The target is a cupin domain-containing protein from Pseudomonas.

Target sequence: MHTVPINRLSHSFATSYFDAQTAHEGQGTVLTSRVVTGPEWGCNFMDLVALLPKASIGLHEHGVNDSEIYIIISGEGEMVLAGKVFKVDQGFVLINPPRGRHALRNIGPALLKLVVLDILDR

Starting minibinder sequence: MKKLTKEEKELKELKAESKEAAKEILKKNPKLKELLKEVLKQIAGSTDPEVYRVFIRNINRYPKKSSKS

Predicted complex (target, then binder):
């Protein structure tokens, strides 16, 4: 029996399994699906994340060793990062530095979909 | 010609810095970059093909404006 190559895994917002949760001190429902975990991929983890309308990932900070990259896939969001508040949509690539405080809120009528990469900074 | 407010300039700089930092991380981690590319292809192939095109454009050149409405 052989392991399935990564390019044959099925990862999508339509077919992947998602856990429903409240993210940090945020509101509403955040759906998460873990794509990979562990350092062999060059990251701590990679998640598919979807926020229902009006849901949010609350203002929070990571530990001293983590950066997170948010890649906005679709939808309309309001981001808090480095003390600034701004709108995000499809194609935004944002990095949340270690100990940086950040938040994300879905301000649109559709799911706000993103990929989250958590990177160990050393 | 066009003047940006202090706040608009700071936001533009933040977005550019974030994009460049992400590009550098991915360049230093080719396995991670390939994984991300495959995941984005799978996402685009199932529901959102425009997402893949926009992401690749943002990494390589200019972001596409959101025009869906």
């Amino acid at each position: 029996m052989h392991t399935v190559p990564i390019n044959r895994l099925s990862h999508s917002f339509a077919t992947s399994y998602f856990d429903a949760q409240t993210a940090h001190e945020g509101q509403g429902t955040v759906l998460t699906s873990r794509v990979v975990t562990g350092p062999e991929w060059g990251c701590n983890f990679m998640d598919l994340v979807a926020l229902l309308p009006k849901a949010s990932i609350g203002l929070h900070e990571h530990g001293v060793n983590d950066s997170e990259i948010y890649i906005i896939i679709s939808g309309e969001g309001e981001m808090v990062l480095a003390g600034k508040v701004f709108k995000v949509d499809q194609g935004f690539v944002l990095i949340n530095p270690p100990r940086g405080r950040h938040a994300l809120r879905n301000i649109g009528p559709a799911l706000l979909k993103l990929v989250v990469l958590d990177i160990l900074d050393r | 010609m066009k003047k940006l407010t202090k706040e608009e300039k700071e936001l533009k700089e933040l977005k550019a810095e974030s994009k460049e930092a992400a590009k550098e991380i991915l360049k230093k981690n080719p396995k991670l970059k390939e994984l991300l590319k495959e995941v984005l292809k799978q996402i685009a192939g199932s529901t959102d093909p425009e997402v893949y095109r926009v992401f690749i454009r943002n990494i390589n050149r200019y972001p596409k404006k959101s025009s869906k409405s």

The structures and binding effects described here, however plausible, are computed and have not been measured.

Binding to the target under the first set of binder mutations, K to E at position 15, A to V at 22, S to K at 46 and V to L at 51, is predicted to improve. In helix 1, E15 reaches the target's L94 as well as F92, and V22 still meets its I69. In helix 3, L51 keeps the target's I73 and Q90, while loop residue K46 has no lasting partner. Fuller hydrophobic packing may explain the gain. All four mutations carry forward.

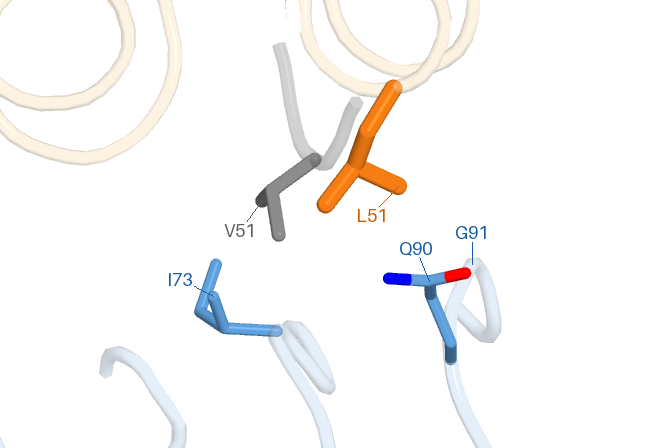
V to L at position 51 beside target I73, Q90 and G91, with the old side chain gray, the new one orange and target residues blue. Only one of the repeated predictions is pictured each time, with dashes for its possible hydrogen bonds; a bond that most other predictions lack is treated as absent in the text.

When you put L to M at position 14, K to F at 31 and D to Q at 48 into the best design so far, predicted affinity falls sharply. The variant cannot be placed reliably on the target. L14 lay against the target's L81, F86 and L94, while K31 hydrogen-bonded to its E40 backbone and D48 to its Q90. Phenylalanine cannot supply K31's bond, but any of the three changes could be responsible.

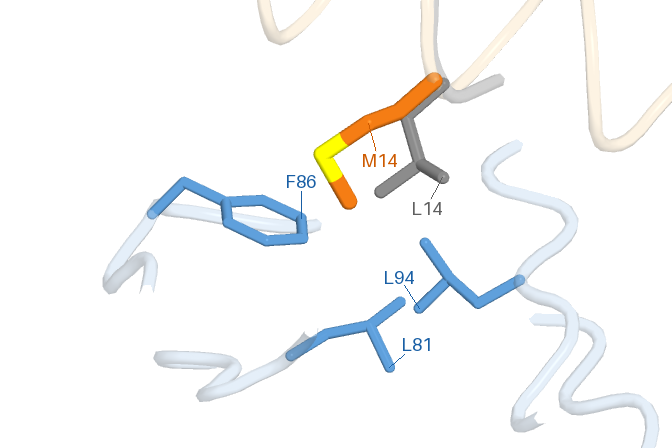
L to M at position 14, with target L81, F86 and L94.

It seems that L to H at position 11, E to D at 15 and N to T at 29 are together strongly unfavorable to predicted binding. No dependable complex emerges. L11 covered the target's F86 and E15 its F92 and L94, whereas N29 only grazed its G42. Polar histidine and short aspartate may cover these hydrophobic side chains poorly.

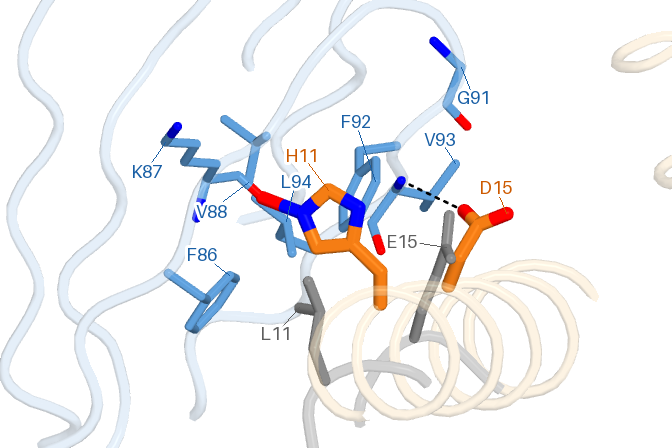
L to H at position 11 and E to D at 15, near target F86, F92 and L94.

Predicted binding after V to E at position 39 and L to V at 51: greatly reduced, with no trustworthy placement. V39, in helix 2, rested on the target's M46. Valine at 51 already met the target's I73 and Q90 in the starting design, so a charge brought against M46 is the likelier problem.

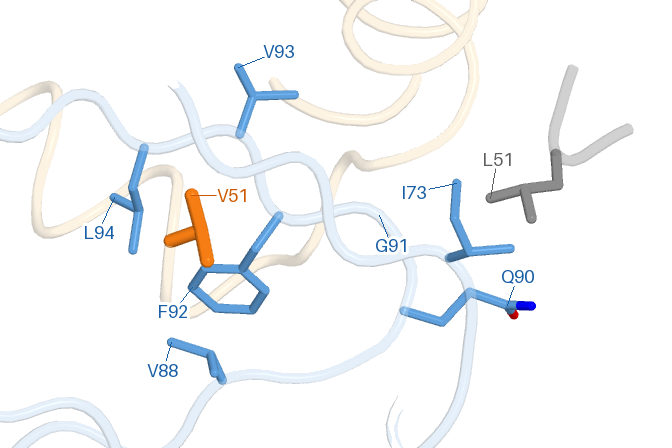
L to V at position 51, overlaid on the earlier design's pose, near target I73 and Q90.

Changing E to T at position 15 and L to R at 40 appears to impair modelled binding severely. The binder's position becomes uncertain. L40 only brushed the target's I71 and I73, but arginine would bring a bulky charge toward them. Threonine also has less reach than glutamate toward the target's F92 and L94.

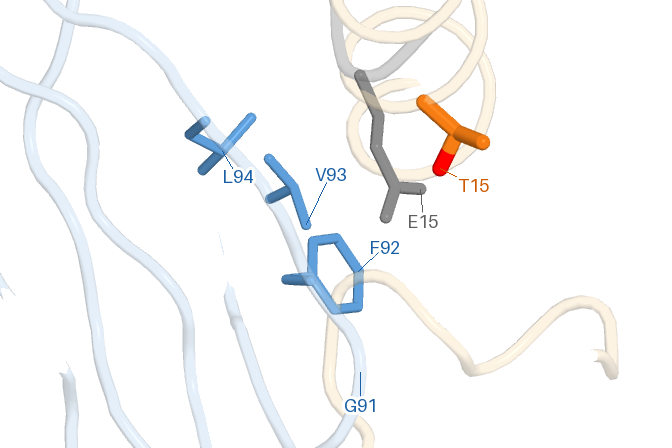
E to T at position 15, overlaid on the earlier design's pose, near target F92 and L94.

Binding under N to S at position 29 and I to E at 43 is predicted to be impaired. S29 gains a hydrogen bond to the target's W41 backbone. E43, in helix 2, forms a salt bridge with the target's K113 and keeps I73, but gives up F13 and L48. The binder shifts, and its Q42 loses a bond to the target's L9 backbone. The new polar contacts apparently do not repay these losses.

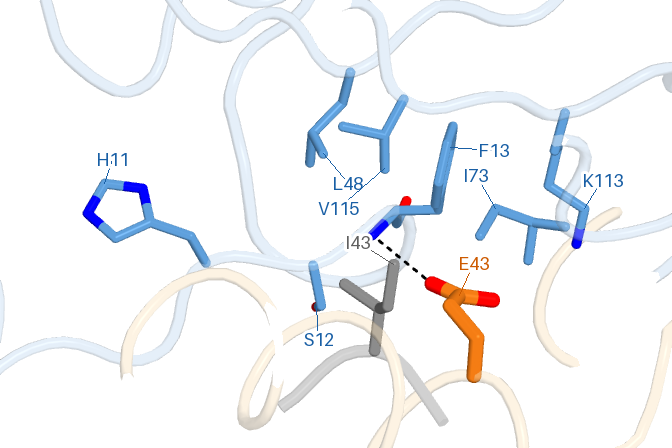
I to E at position 43, with target F13, L48, I73 and K113.

When you put K to N at position 19, V to L at 39 and V to K at 54 into the binder, predicted affinity rises. Where V39 met only the target's M46, L39 also reaches H11, V35, L48 and V115, suggesting that leucine fills a largely hydrophobic hollow. N19 and K54 merely skim the target, so L39 is the probable contributor, though it is not tested alone. This variant becomes the best design so far.

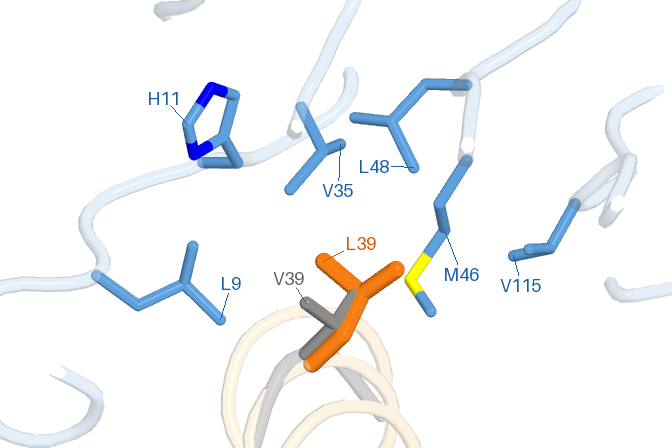
V to L at position 39, with target H11, V35, M46, L48 and V115.

It seems that L to I at position 11, V to H at 22 and D to N at 48, placed in this design, are highly unfavorable to predicted binding. No clear binding arrangement is found. L11 lay on the target's F86 and F92, and D48 bonded to its Q90. Histidine at 22 may be too large and polar for the spot beside the target's I69.

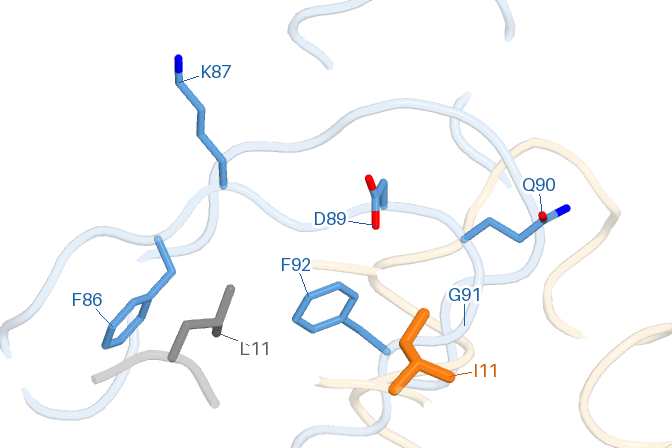
L to I at position 11, overlaid on the earlier design's pose, near target F86 and F92.

Predicted binding after L to V at position 11, E to N at 15, I to L at 43 and Y to F at 52: reduced. V11 keeps the target's F86 and F92, N15 adds a bond to its V93 backbone, and L43 adds its F13. Position 52 stays clear of the interface. The binder's F55 loses the target's I73 and G91, but the contacts offer no clear explanation.

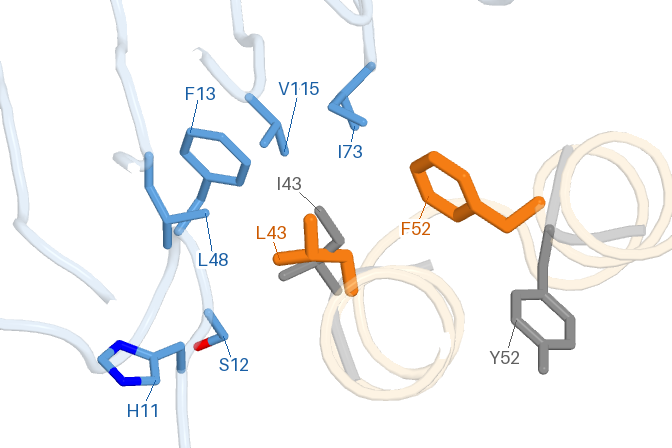
I to L at position 43 and Y to F at 52, with target F13, L48 and I73.

Pairing L to V at position 11 with F to I at 55 appears to improve modelled binding. V11 keeps the target's F86 but not F92. I55, in helix 3, keeps the target's I71 and G91 but not I73 or V93. Elsewhere, the binder's L14, V22 and L39 gain the target's A82, V93 and I6, respectively, so smaller side chains may let the helices settle better. Both mutations carry forward.

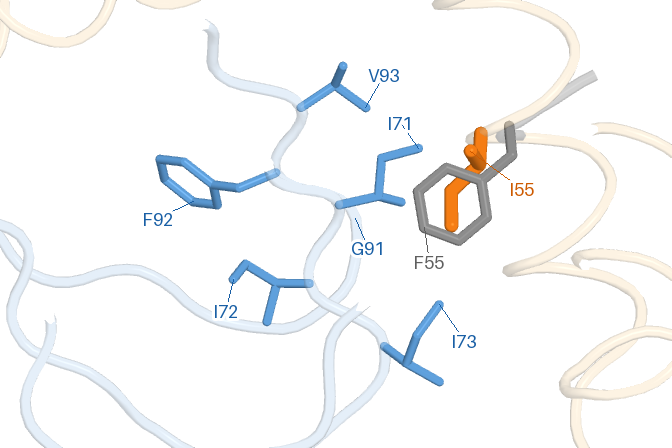
F to I at position 55, with target I71, I73, G91 and V93.

Binding under E to D at position 15, L to Y at 39 and I to K at 43 is predicted to be severely impaired. The complex is left unresolved. Tyrosine may overfill the hollow that L39 occupied, and lysine brings a charge to the target's F13, L48 and I73. Aspartate again shortens the side chain facing its F92.

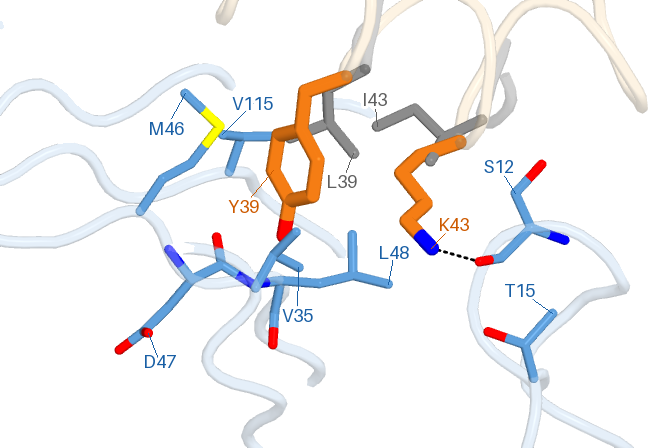
L to Y at position 39 and I to K at 43, near target V35, M46, L48 and V115.

When you put S to M at position 18, V to Y at 22 and L to Q at 51 into the binder, predicted affinity drops steeply, and no credible fit remains. Methionine cannot reproduce the hydrogen bond from S18 to the target's I95 backbone. Tyrosine may crowd the target's I69, V93 and I95, and glutamine puts a polar group by its I73.

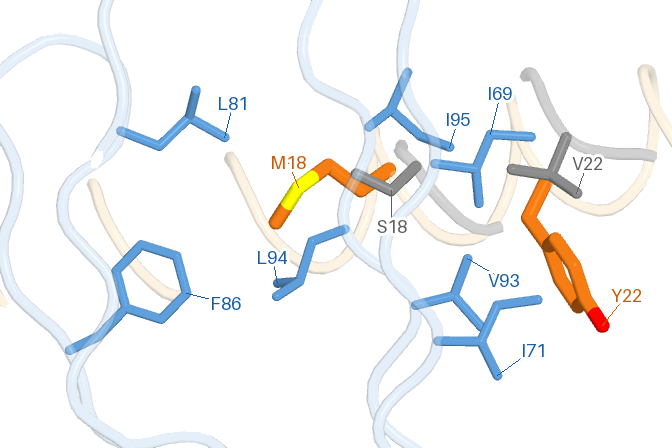
S to M at position 18 and V to Y at 22, near target I69, V93, L94 and I95.

It seems that E to H at position 10, L to V at 35 and L to Q at 40 are very unfavorable to predicted binding. The variant finds no definite seat. E10 lay against the target's K84, and histidine removes the complementary charge. In helix 2, valine may fall short of the target's I6, V36, W41 and M46, which L35 touched, while glutamine adds polarity near its I71 and I73.

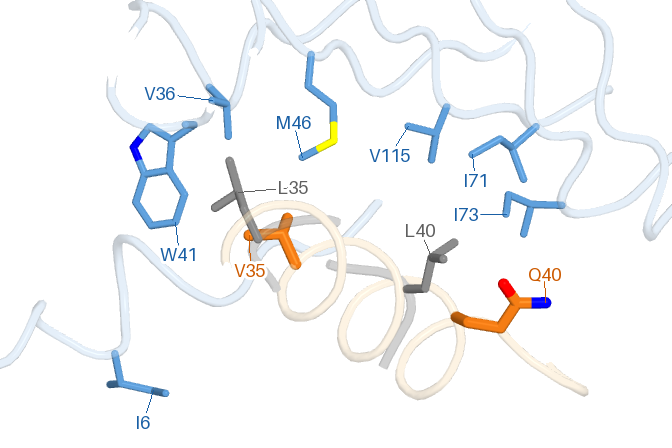
L to V at position 35 and L to Q at 40, near target I6, W41, M46 and I71.

Predicted binding after V to K at position 22, L to W at 35, L to A at 36 and L to H at 39: greatly reduced. How this variant would sit is unclear. All four original side chains met hydrophobic target residues, L36 lying on the target's M46 and I71. Changing their size or polarity at once probably disrupts that packing.

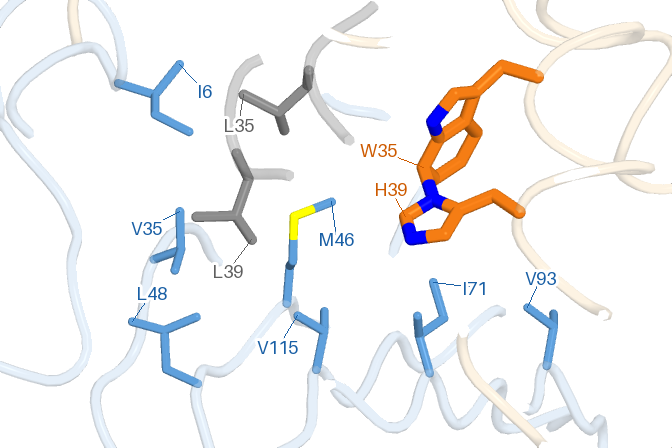
L to H at position 39 and L to W at 35, overlaid on the earlier design's pose, near target I6, M46, L48 and V115.

Changing E to I at position 15 and L to I at 35 appears to have little effect on modelled binding. I15 touches the target's F92 and L94, and I35 keeps its I6, W41 and M46 while losing V36. Position 15 thus seems not to need a charge. The best design so far stays as it is.

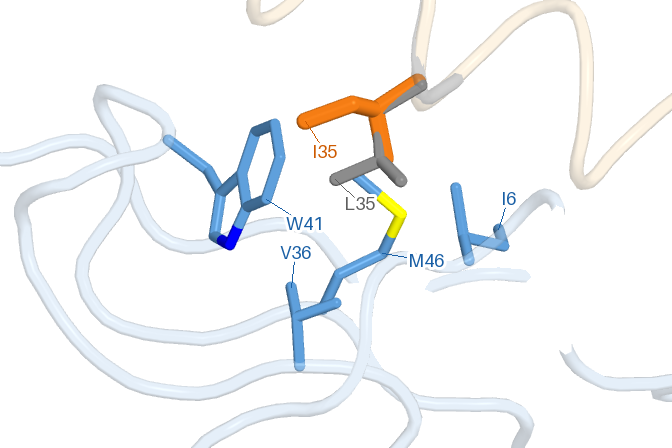
L to I at position 35, with target I6, V36, W41 and M46.

Binding under E to Q at position 10, S to A at 18 and L to S at 51 is predicted to be much impaired. Q10 still meets the target's K84. A18 lies against the target's V93, L94 and I95 but cannot make serine's hydrogen bond. S51 leaves the target's I73 and Q90 for F13 and A14, and the binder's I55 loses target I71. Both the lost bond and the looser hold of helix 3 may matter.

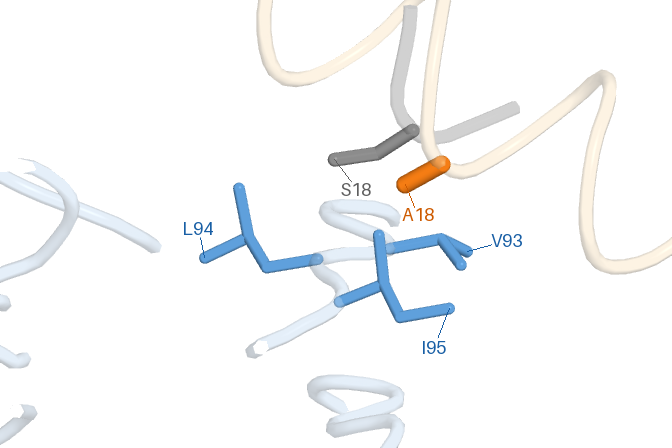
S to A at position 18, with target V93, L94 and I95.

When you put L to I at position 14, A to V at 21 and K to R at 41 into the binder, predicted affinity rises. I14 keeps the target's F86 and trades L81 and A82 for K84. V21 offers the target's I95 more hydrocarbon than alanine did, while R41 has no steady partner. A closer fit along helix 1 is a plausible reason. All three mutations carry forward.

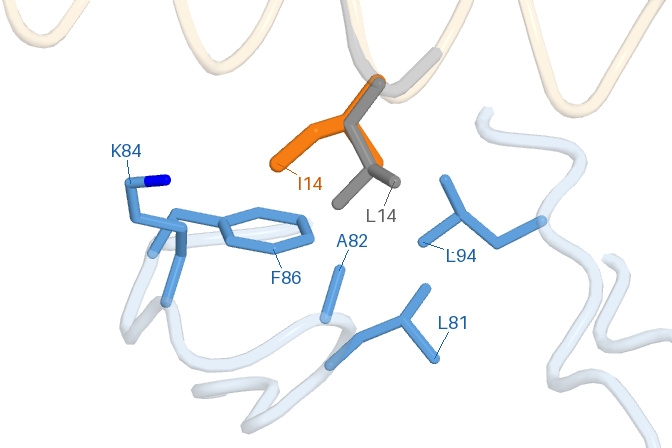
L to I at position 14, with target L81, A82, K84 and F86.

It seems that V to L at position 11, K to V at 54 and I to F at 55 are strongly unfavorable to predicted binding. L11 keeps the same partners, V54 draws back from the target's G91, and F55 regains its I73 and V93. Yet the binder's L32, E38 and L39 lose the target's W41, N7 and H11, respectively. As in the earlier comparison at positions 11 and 55, the bulkier pair may compromise packing elsewhere.

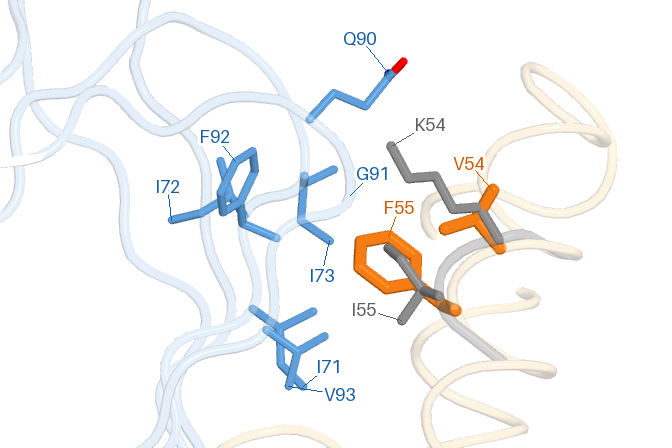
I to F at position 55 and K to V at 54, with target I71, I73, G91 and V93.

Predicted binding after I to V at position 14, S to D at 18 and E to K at 38: greatly reduced. V14 keeps its partners, and D18 retains the bond to the target's I95 backbone, though it puts a charge beside L94 and I95. K38 largely withdraws from the target's I6 and N7, and the binder's Q42 loses its bond to the L9 backbone. The misplaced charge or the loosened helix 2 could be the cause.

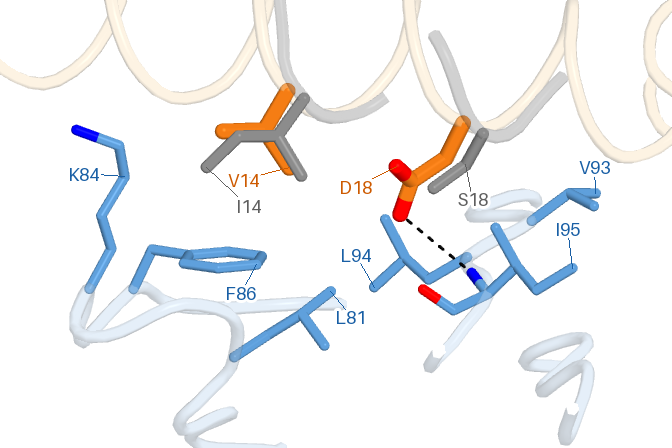
I to V at position 14 and S to D at 18, near target K84, F86, L94 and I95.

The best design overall is the variant that introduces I14, V21 and R41. It is predicted to bind far better than the starting design, with a confidently modelled interface.

Final sequence: MKKLTKEEKEVKEIEAESNEVVKEILKKNPKLKELLKELLRQIAGKTDPELYRKIIRNINRYPKKSSKS

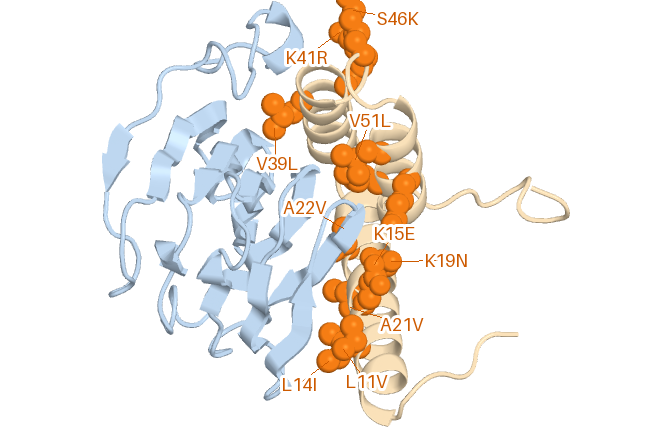
The final complex, with the target pale blue, the binder pale orange and side chains that differ from the start as orange spheres.

The predictions favor medium-sized aliphatic side chains against this target's largely hydrophobic strands, although mutations made in groups leave individual preferences inferred. On binder helix 1, V11 and I14 cover the target's F86, and V21 and V22 meet its I95. Position 15, facing target F92, accepts glutamate or isoleucine. On helix 2, L32, L35 and L36 cover the target's W41 and M46 region, L39 fills the hollow by its V35, M46, L48 and V115, and I43 meets its L48 and I73. On helix 3, L51 and I55 rest on the target's I73 and I71, respectively.

The favored designs also keep hydrogen bonds to the target's backbone, from a small serine at 18 to I95 and from Q42 to L9 and H11. The predictions argue against charged or aromatic side chains at binder positions 22 and 39, charge at 43, polar residues at 40 and 51, and replacing S18. An added contact appears to be worth little if it unseats the packing around it.